Substitutions in a nanobody designed against a yippee-like protein

The starting design was a 115-residue nanobody, modelled with all of its CDR loops against a yippee-like protein from Mortierellaceae fungi. The structures and binding effects described here came from prediction, and none was measured. Residues are numbered sequentially along each chain, without an antibody numbering scheme.

Target sequence: MGIVYKNYLHVESGGKILVCNSCKTHFATYDHILDRRFYGQYGKAYLFSNVINVYAGEAEDRKMRTGLHTVQDIHCAECSTVVGWKYLVAYETDQRYKEGRFILERTLLDYIQM

Starting nanobody sequence: EVQLVESGGGLVQTGDSLRLSCAASGSDLNNKFRAWFRQAPGKQRELVARVTFRGRLNYADFAKVRFTISRDTAKQTVYLQMSSLRPEDTAVYYCAVLLGVDFYWGQGTQVTVSS

Predicted starting complex, target first:
């Protein structure tokens, strides 16, 4: 099989790994942030195409500043803390680029610098 | 290809114990998130117990006292020890592994608890 699912991320010297603030579980690399100008419940949030070591909760409709969305909260797989959400459906046409993408709340992250 | 095979289900009486097993093959899953879920007729699939990749154990409220999850890393097998079984525990029990953001499921094993 060509794809290996990792529990730990690795980056070149000087790179950063984003981790759960509470338990330090690896979620994503800093270089893979698609957009840093999202906002969540606790301030700034980061957009990603993919993350690891999270699982999704139930789908729910959520009214956001940019319109109605269907989302799933995502939980740290190690400690169960809600750390962001996954966009399932964006009902406004100009927001559909978010579908299938993940938000991590900045204040719920820490980082490891290699 | 990852495969999970549950075993150990069956028909038992109220108050009995059962141990379910979930053997993994096709990949090394020893340090992965493993879980047991169950689904009773007409109900949604619900978490019973889990072990995280660091070995932390968590249980649903209904399972905290009566069920124990454990892992045998040498056999790549996860167990669910169920005691003091009740008719409401009747369900298909599924084991699962989290790979990336997706759960991969076994075929399930039926547990039926009679009065």
């Amino acid at each position: 099989m060509g794809i290996v699912y990792k529990n730990y991320l690795h980056v070149e010297s000087g790179g950063k790994i984003l981790v759960c603030n509470s338990c330090k579980t690896h979620f994503a690399t800093y270089d893979h942030i698609l957009d840093r100008r999202f906002y969540g419940q606790y301030g700034k949030a980061y957009l990603f195409s993919n993350v690891i070591n999270v699982y999704a909760g139930e789908a729910e409709d959520r009214k956001m500043r940019t319109g109605l969305h269907t989302v799933q909260d995502i939980h740290c797989a190690e400690c169960s803390t809600v750390v962001g959400w996954k966009y399932l459906v964006a009902y406004e046409t100009d927001q559909r680029y978010k579908e299938g993408r993940f938000i991590l709340e900045r204040t719920l992250l820490d980082y490891i610098q290699m | 290809e990852v495969q999970l095979v549950e075993s150990g289900g069956g028909l038992v009486q109220t108050g009995d114990s059962l141990r379910l097993s979930c053997a993994a093959s096709g990949s090394d899953l020893n340090n992965k998130f493993r879980a047991w879920f169950r689904q009773a007729p007409g109900k949604q699939r619900e978490l019973v117990a889990r072990v995280t990749f660091r070995g932390r154990l968590n249980y649903a409220d209904f399972a905290k006292v009566r069920f124990t999850i454990s892992r045998d890393t040498a056999k790549q097998t996860v167990y669910l020890q169920m005691s003091s079984l009740r008719p409401e525990d009747t369900a298909v029990y599924y084991c699962a592994v989290l790979l990336g953001v997706d759960f991969y499921w076994g075929q399930g094993t039926q547990v039926t608890v009679s009065s």

In CDR1, the backbone of N31 hydrogen-bonded to target N7, K32 bonded to the backbone of target Y5, and F33 rested on target A77. In CDR2, T52, R54 and R56 gathered around target E78, R50 hydrogen-bonded to target Y55 and S80, and F53 lay against target N7, Y8 and T25. In CDR3, L98 and F103 leaned on target Y55, L99 on target Y5, and V101 on target V51 and F102.

A script chose the substitutions, making them each round on the best design so far, called the current lead. Substitutions always refer to nanobody positions.

Round 1 tested R54S in CDR2. In simulations of the complex, this variant bound far less favorably than the starting design. The arginine had hydrogen-bonded to the backbone of target C23 and lain against target E78, which its own backbone also bonded. Serine is probably too short to span those residues, although the variant had no reliable pose in which to check.

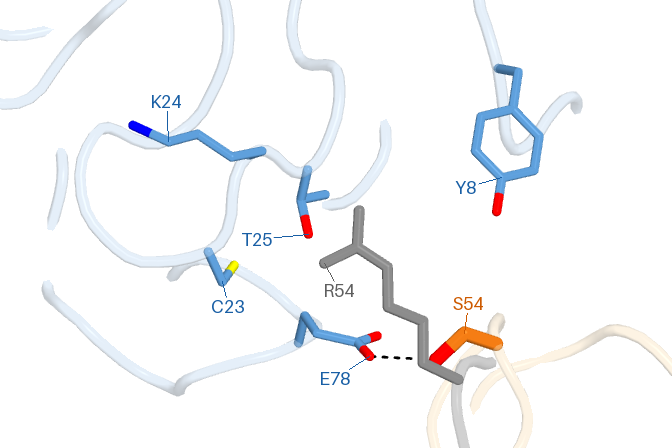
R54S near target C23, T25 and E78, with the old side chain in gray, the new one in orange and target residues in blue. These views use one predicted model apiece and draw its polar contacts as dashes; the text counts only contacts that most of the models share.

Round 2 made R56T, also in CDR2. Our model suggested that it left recognition of the target about the same, and the lead stood. The arginine had rested on target E78 and formed a salt bridge with it, whereas threonine offered E78 a hydrogen bond. A neutral hydroxyl apparently served as well as a positive charge here.

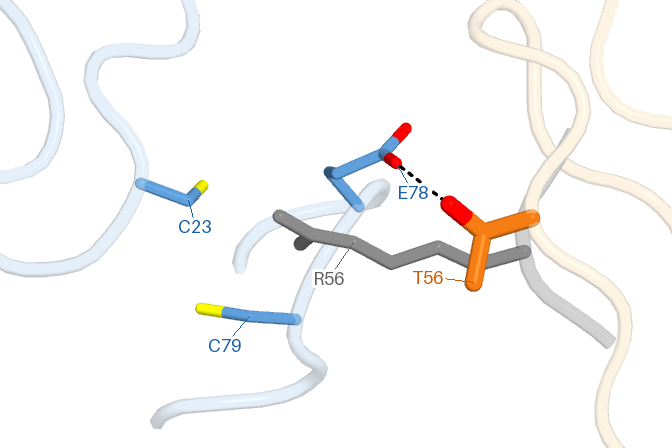
R56T beside target E78 and C79.

Round 3 brought T52R in CDR2, which likely lost on binding by a wide margin against the current lead. The threonine had sat against target E78 and hydrogen-bonded to it. Arginine might seem a natural partner for glutamate, but the variant could not be placed with confidence. A position this close to E78 may have lacked room for it.

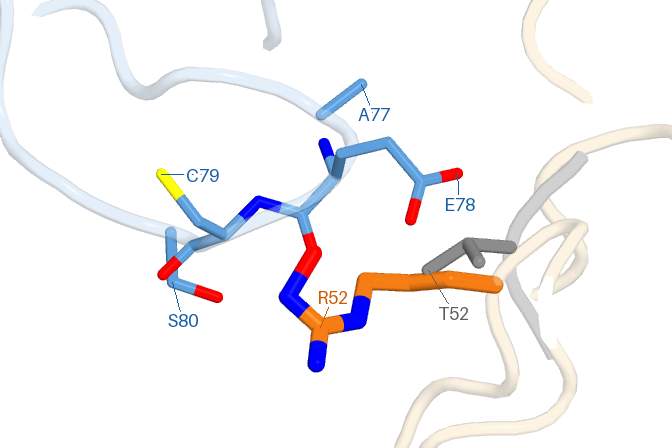
T52R near target A77, E78, C79 and S80.

Round 4 paired F53N in CDR2 with Y104M in CDR3, and the short version was likely much worse binding. Nanobody F53 had spread its ring over target N7, Y8 and T25, while Y104 had only grazed target Y5. Losing the better-engaged ring was the more plausible cause, but neither substitution was tested alone and no dependable pose emerged.

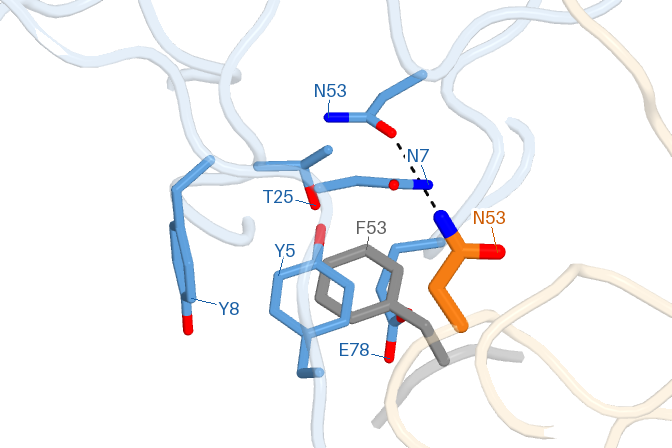
F53N near target N7, Y8 and T25.

Round 5 assessed R54G, whose predicted binding was far weaker than the current lead's. Glycine has no side chain to reach target C23 or lie along E78, and it also loosens a loop. Either effect could have contributed, but the modelled pose was too uncertain to say.

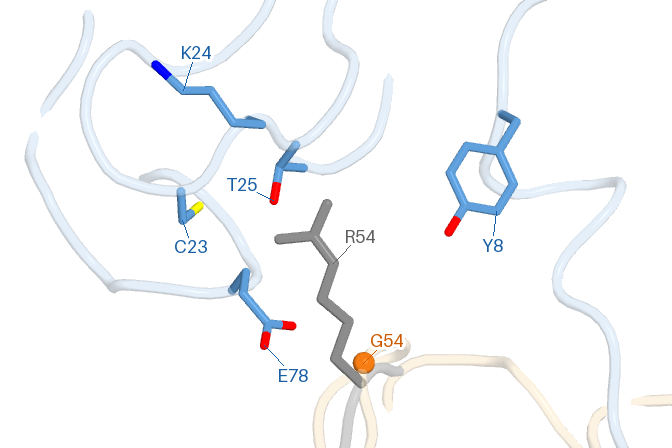
R54G near target C23, K24, T25 and E78.

Round 6 combined N31M in CDR1 with R56Y in CDR2. The simulated variant bound far less favorably than the current lead and had no trustworthy pose. N31 had bonded to target N7 through its backbone, which methionine could in principle still do. The salt bridge from R56 to target E78 had seemed replaceable in round 2, so tyrosine's bulk or a shift in CDR1 may have mattered more.

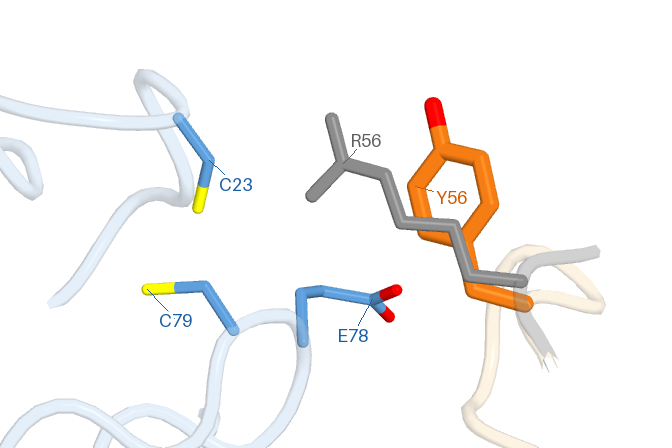
R56Y beside target E78 and C79.

Round 7 joined R54S to V101I in CDR3. Our model suggested that the pair hindered recognition of the target. Serine removed the arginine that had reached target C23, and isoleucine enlarged the valine that had nestled against target V51 and F102. The drop was smaller than with R54S alone, so isoleucine may have softened it, but the pose was too doubtful to show how.

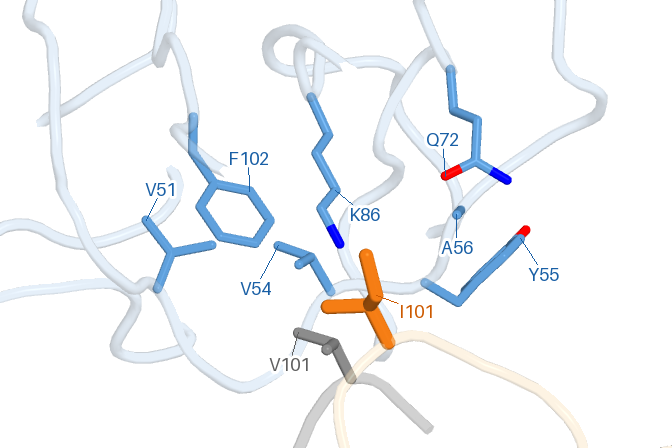
V101I near target V51, V54, Y55 and F102.

Round 8 tried V101Y, which likely lost on binding against the current lead. Valine had made a compact, nonpolar contact with target V51 and F102. A tyrosine ring is much larger and may not have fitted that spot, though the model did not settle on a placement.

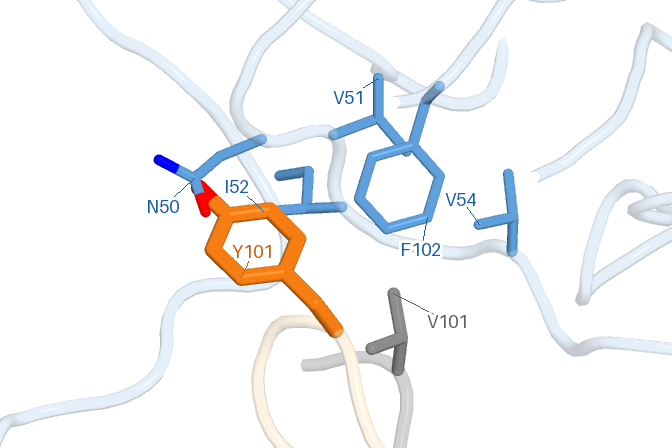
V101Y near target V51, V54 and F102.

For round 9 the substitution was R54Q, and the verdict was likely much worse binding. Glutamine is fairly long and can donate hydrogen bonds, but it is neutral and shorter than arginine, and it gave no reliable pose. This lead seemed to depend on the arginine's hold on target C23 and E78.

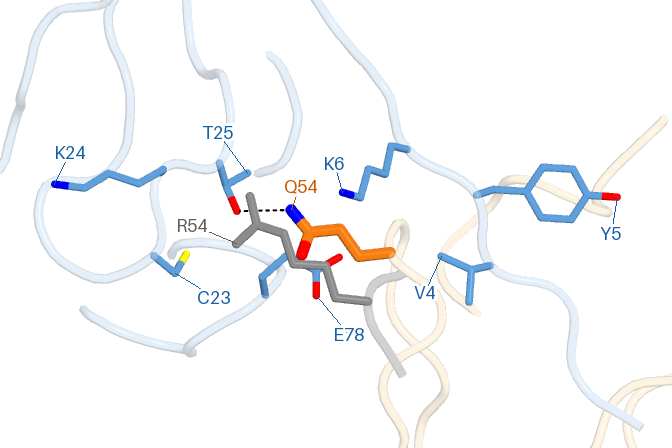
R54Q near target C23, K24, T25 and E78.

Round 10 assessed F33L in CDR1. Its predicted binding was stronger than the current lead's, and it became the new lead. Leucine rested on target A77 just as phenylalanine had. The visible gain lay in CDR3, where V101 formed a backbone-to-backbone hydrogen bond with target A56, a strand residue. The smaller side chain may have let the nanobody settle closer, improving a contact in a different loop.

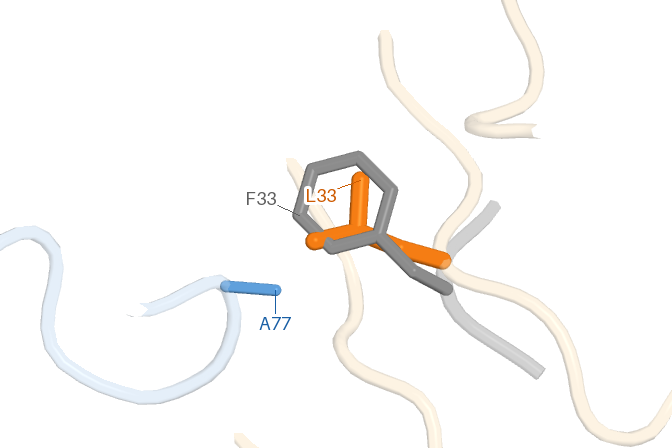
F33L beside target A77.

Round 11 introduced T52Y. In simulations, it bound far less favorably than the current lead and could not be positioned reliably. Tyrosine has a hydroxyl, as threonine does, but carries it at the far end of a ring. Taken with T52R, this suggested that the close hydrogen bond to target E78 called for a small side chain.

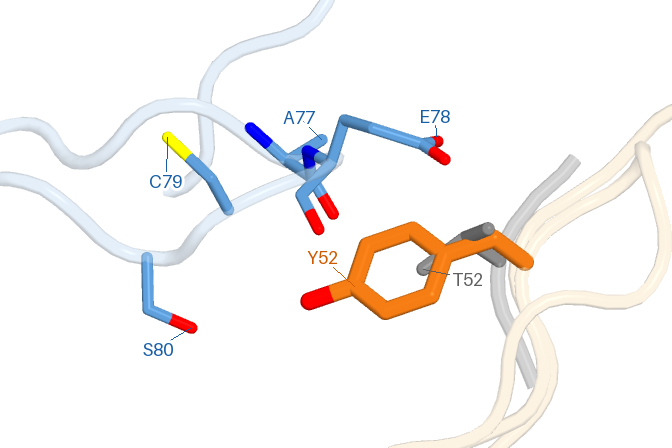
T52Y, laid onto the earlier design's pose, near target A77, E78, C79 and S80.

Round 12 made L99V in CDR3. Our model suggested that it enhanced recognition, and it was carried forward with F33L. By then the leucine only brushed target Y5, and valine made no lasting contact at all. Elsewhere, nanobody V101 came to rest on target Y55, while N31 lost its backbone bond to target N7. Trimming position 99 may have helped CDR3 seat itself, but the contacts did not fully explain the gain.

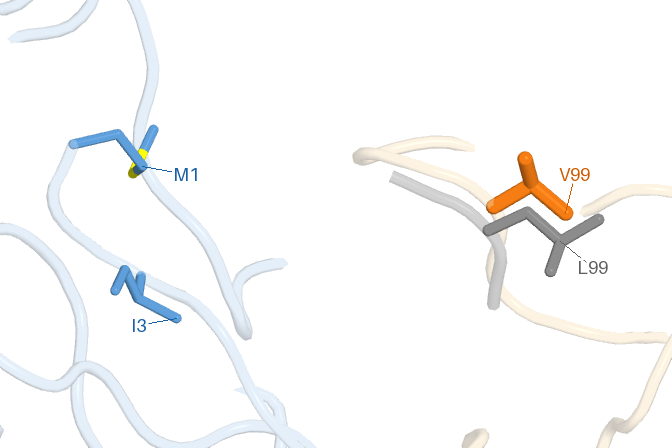
L99V near target M1 and I3.

Round 13 applied R54S to the F33L/L99V design. Against the current lead it likely tied on binding, and it was not kept. The arginine had been hydrogen-bonding to target T25 and the backbone of C23, as well as engaging E78. Serine gave up C23 and T25, but kept the backbone bond to E78 and added its own hydrogen bond there. Nanobody F53 also left target Y8. The contrast with round 1 suggested that an interface better supported elsewhere depended less on this arginine.

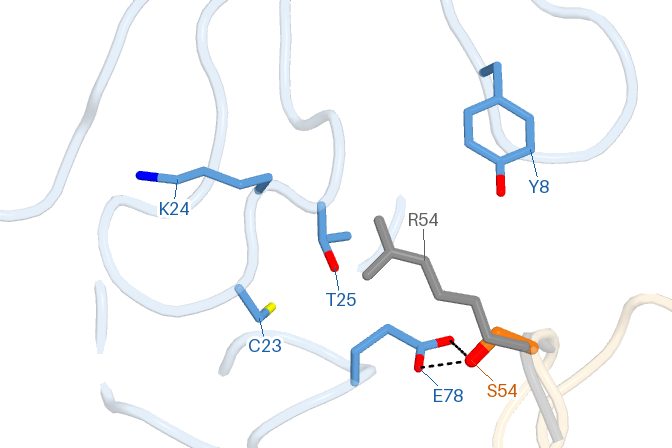
R54S near target Y8, C23, T25 and E78.

Round 14 paired R50N in CDR2 with D102Y in CDR3. The result was likely better binding, and both substitutions entered the lead. Asparagine gave up the arginine's hydrogen bond to target S80 and found no steady partner. The aspartate had scarcely reached target A56, whereas tyrosine lay against target A56 and Q72 and hydrogen-bonded to Q72 and K86. A ring with a polar tip suits such a mixed surface.

Nanobody R56 also gained contact with target C79, and N58 bonded to the backbone of target E78, while V101 stopped leaning on target Y55 and A56. Tyrosine's new contacts offered the readiest explanation, but the share owed to each substitution was unknown.

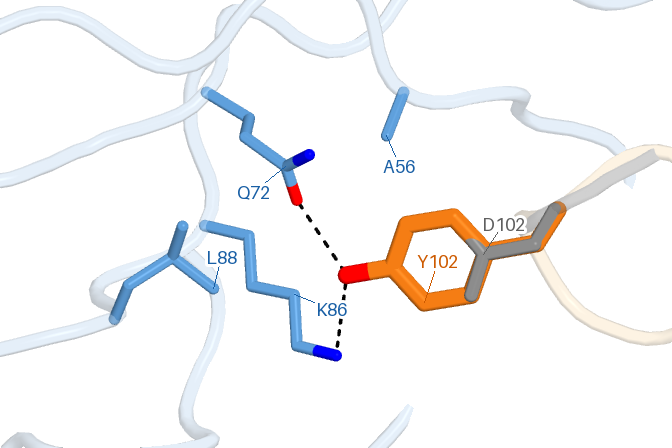
D102Y near target A56, Q72, K86 and L88.

Round 15 assessed L98M in CDR3, and its predicted binding was far weaker than the current lead's. Leucine had rested on target Y55. Methionine touched target V54 and A77 as well, while nanobody F53 lost contact with target Y8. These contacts did not explain so large a drop, though the longer, more flexible chain may have disturbed the fit. Touching more of the target was no guarantee of improvement.

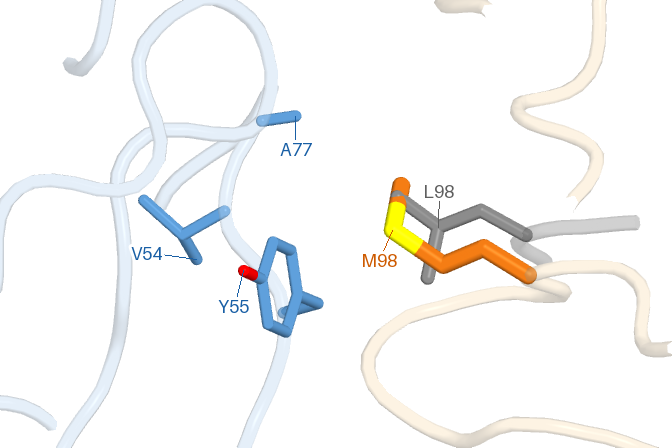
L98M near target V54, Y55 and A77.

Round 16 combined N58D in CDR2 with Y102L. The simulated variant bound far less favorably than the current lead, with no dependable pose. Aspartate lacks the amide donor that N58 could offer the backbone of target E78, and it brings a negative charge near that glutamate. Leucine cannot make tyrosine's hydrogen bonds to target Q72 and K86. Either change could have been responsible.

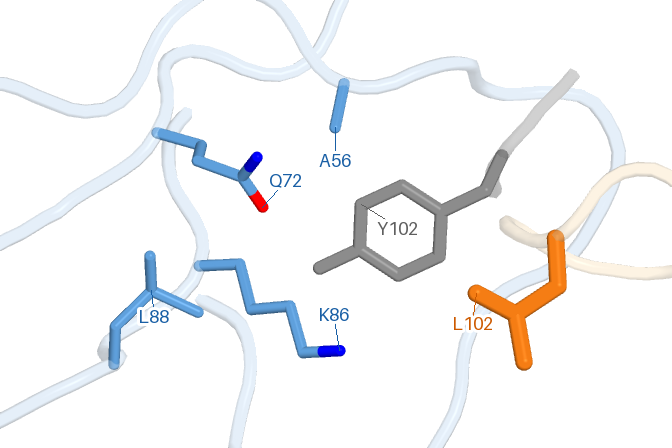
Y102L near target A56, Q72, K86 and L88.

Round 17 tested Y102W. Our model suggested that it severely hindered recognition. Tryptophan is aromatic, but it is bulkier than tyrosine and has no hydroxyl to present to target Q72 and K86. Its placement was uncertain, so crowding and lost hydrogen bonds both remained possible causes.

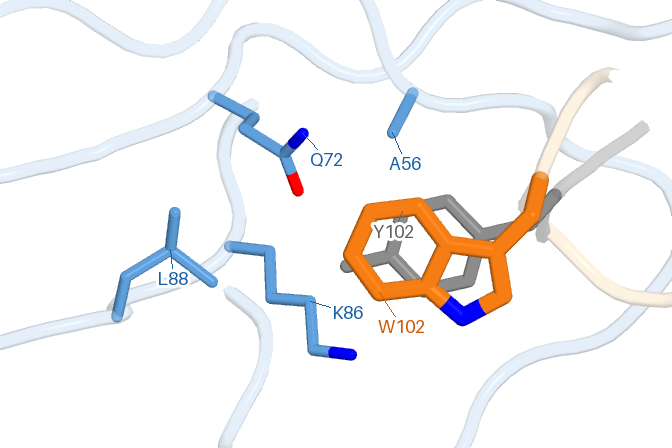
Y102W near target A56, Q72, K86 and L88.

Round 18 made L98M/F103V in CDR3, which likely lost heavily on binding against the current lead. Both original side chains had leaned on target Y55, and the variant had no reliable pose. Because L98M had been very costly on its own, the result said little about valine at position 103.

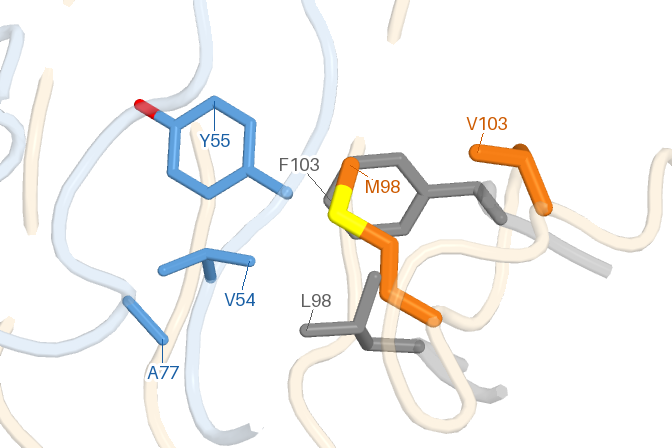
L98M/F103V near target V54, Y55 and A77.

Round 19 tried Y102H, and the short version was likely much worse binding. Histidine only skimmed target A56, Q72 and K86, the residues that tyrosine had firmly engaged. It is aromatic and polar too, but was probably too short. Together with Y102W, this suggested that the site favored tyrosine's particular length and terminal hydroxyl.

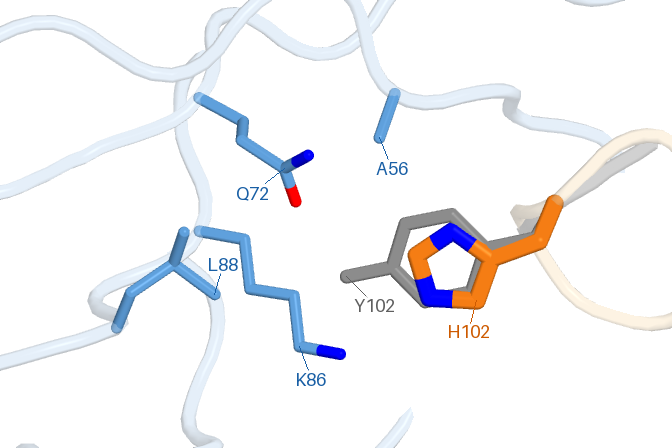
Y102H near target A56, Q72, K86 and L88.

The best design overall was the lead from round 14, carrying F33L/R50N/L99V/D102Y. It was predicted to bind far better than the starting design, and its interface was modelled with confidence.

Final nanobody sequence: EVQLVESGGGLVQTGDSLRLSCAASGSDLNNKLRAWFRQAPGKQRELVANVTFRGRLNYADFAKVRFTISRDTAKQTVYLQMSSLRPEDTAVYYCAVLVGVYFYWGQGTQVTVSS

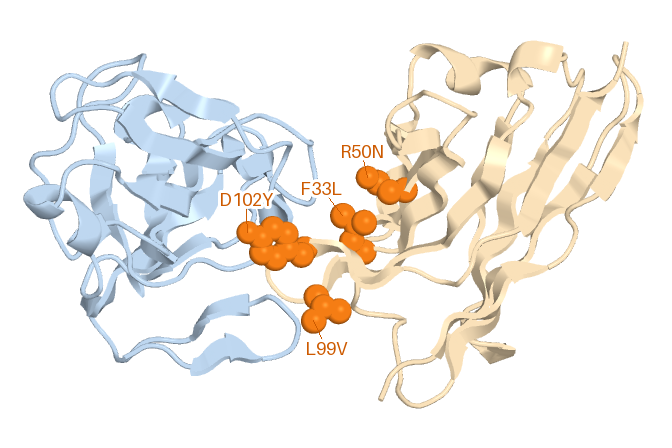
The whole final complex, with the target in pale blue, the nanobody in pale orange and the side chains that differ from the start as orange spheres.

The predictions favored a binder that held both the target's E78 loop and its neighboring strands. At the loop, they favored a small hydrogen-bonding threonine at nanobody position 52, where arginine and tyrosine both fared badly. Arginine was the safest choice at 54, linking target E78 to the backbone of C23, and serine matched it only in an improved design. Position 56 tolerated threonine in the starting design. N58 bonded to the backbone of target E78, and F53 covered target N7, Y8 and E78, although neither was varied alone.

On the strands, the predictions favored tyrosine at nanobody position 102, with its ring against target A56 and Q72 and its hydroxyl available to Q72 and K86. They favored nonpolar cover for target Y55, supplied by L98 and F103. They also favored a compact residue at 101, where valine sat against target V54 and F102 and paired its backbone with target A56.

Smaller side chains were preferred at nanobody positions 33 and 99, with leucine on target A77 and valine clear of the target, and position 50 did not need to make a contact. The choices to avoid, by these predictions, were bulky residues at 52, tyrosine at 101, methionine at 98, histidine or tryptophan at 102, and the removal of R54 while the rest of the interface was still weakly supported.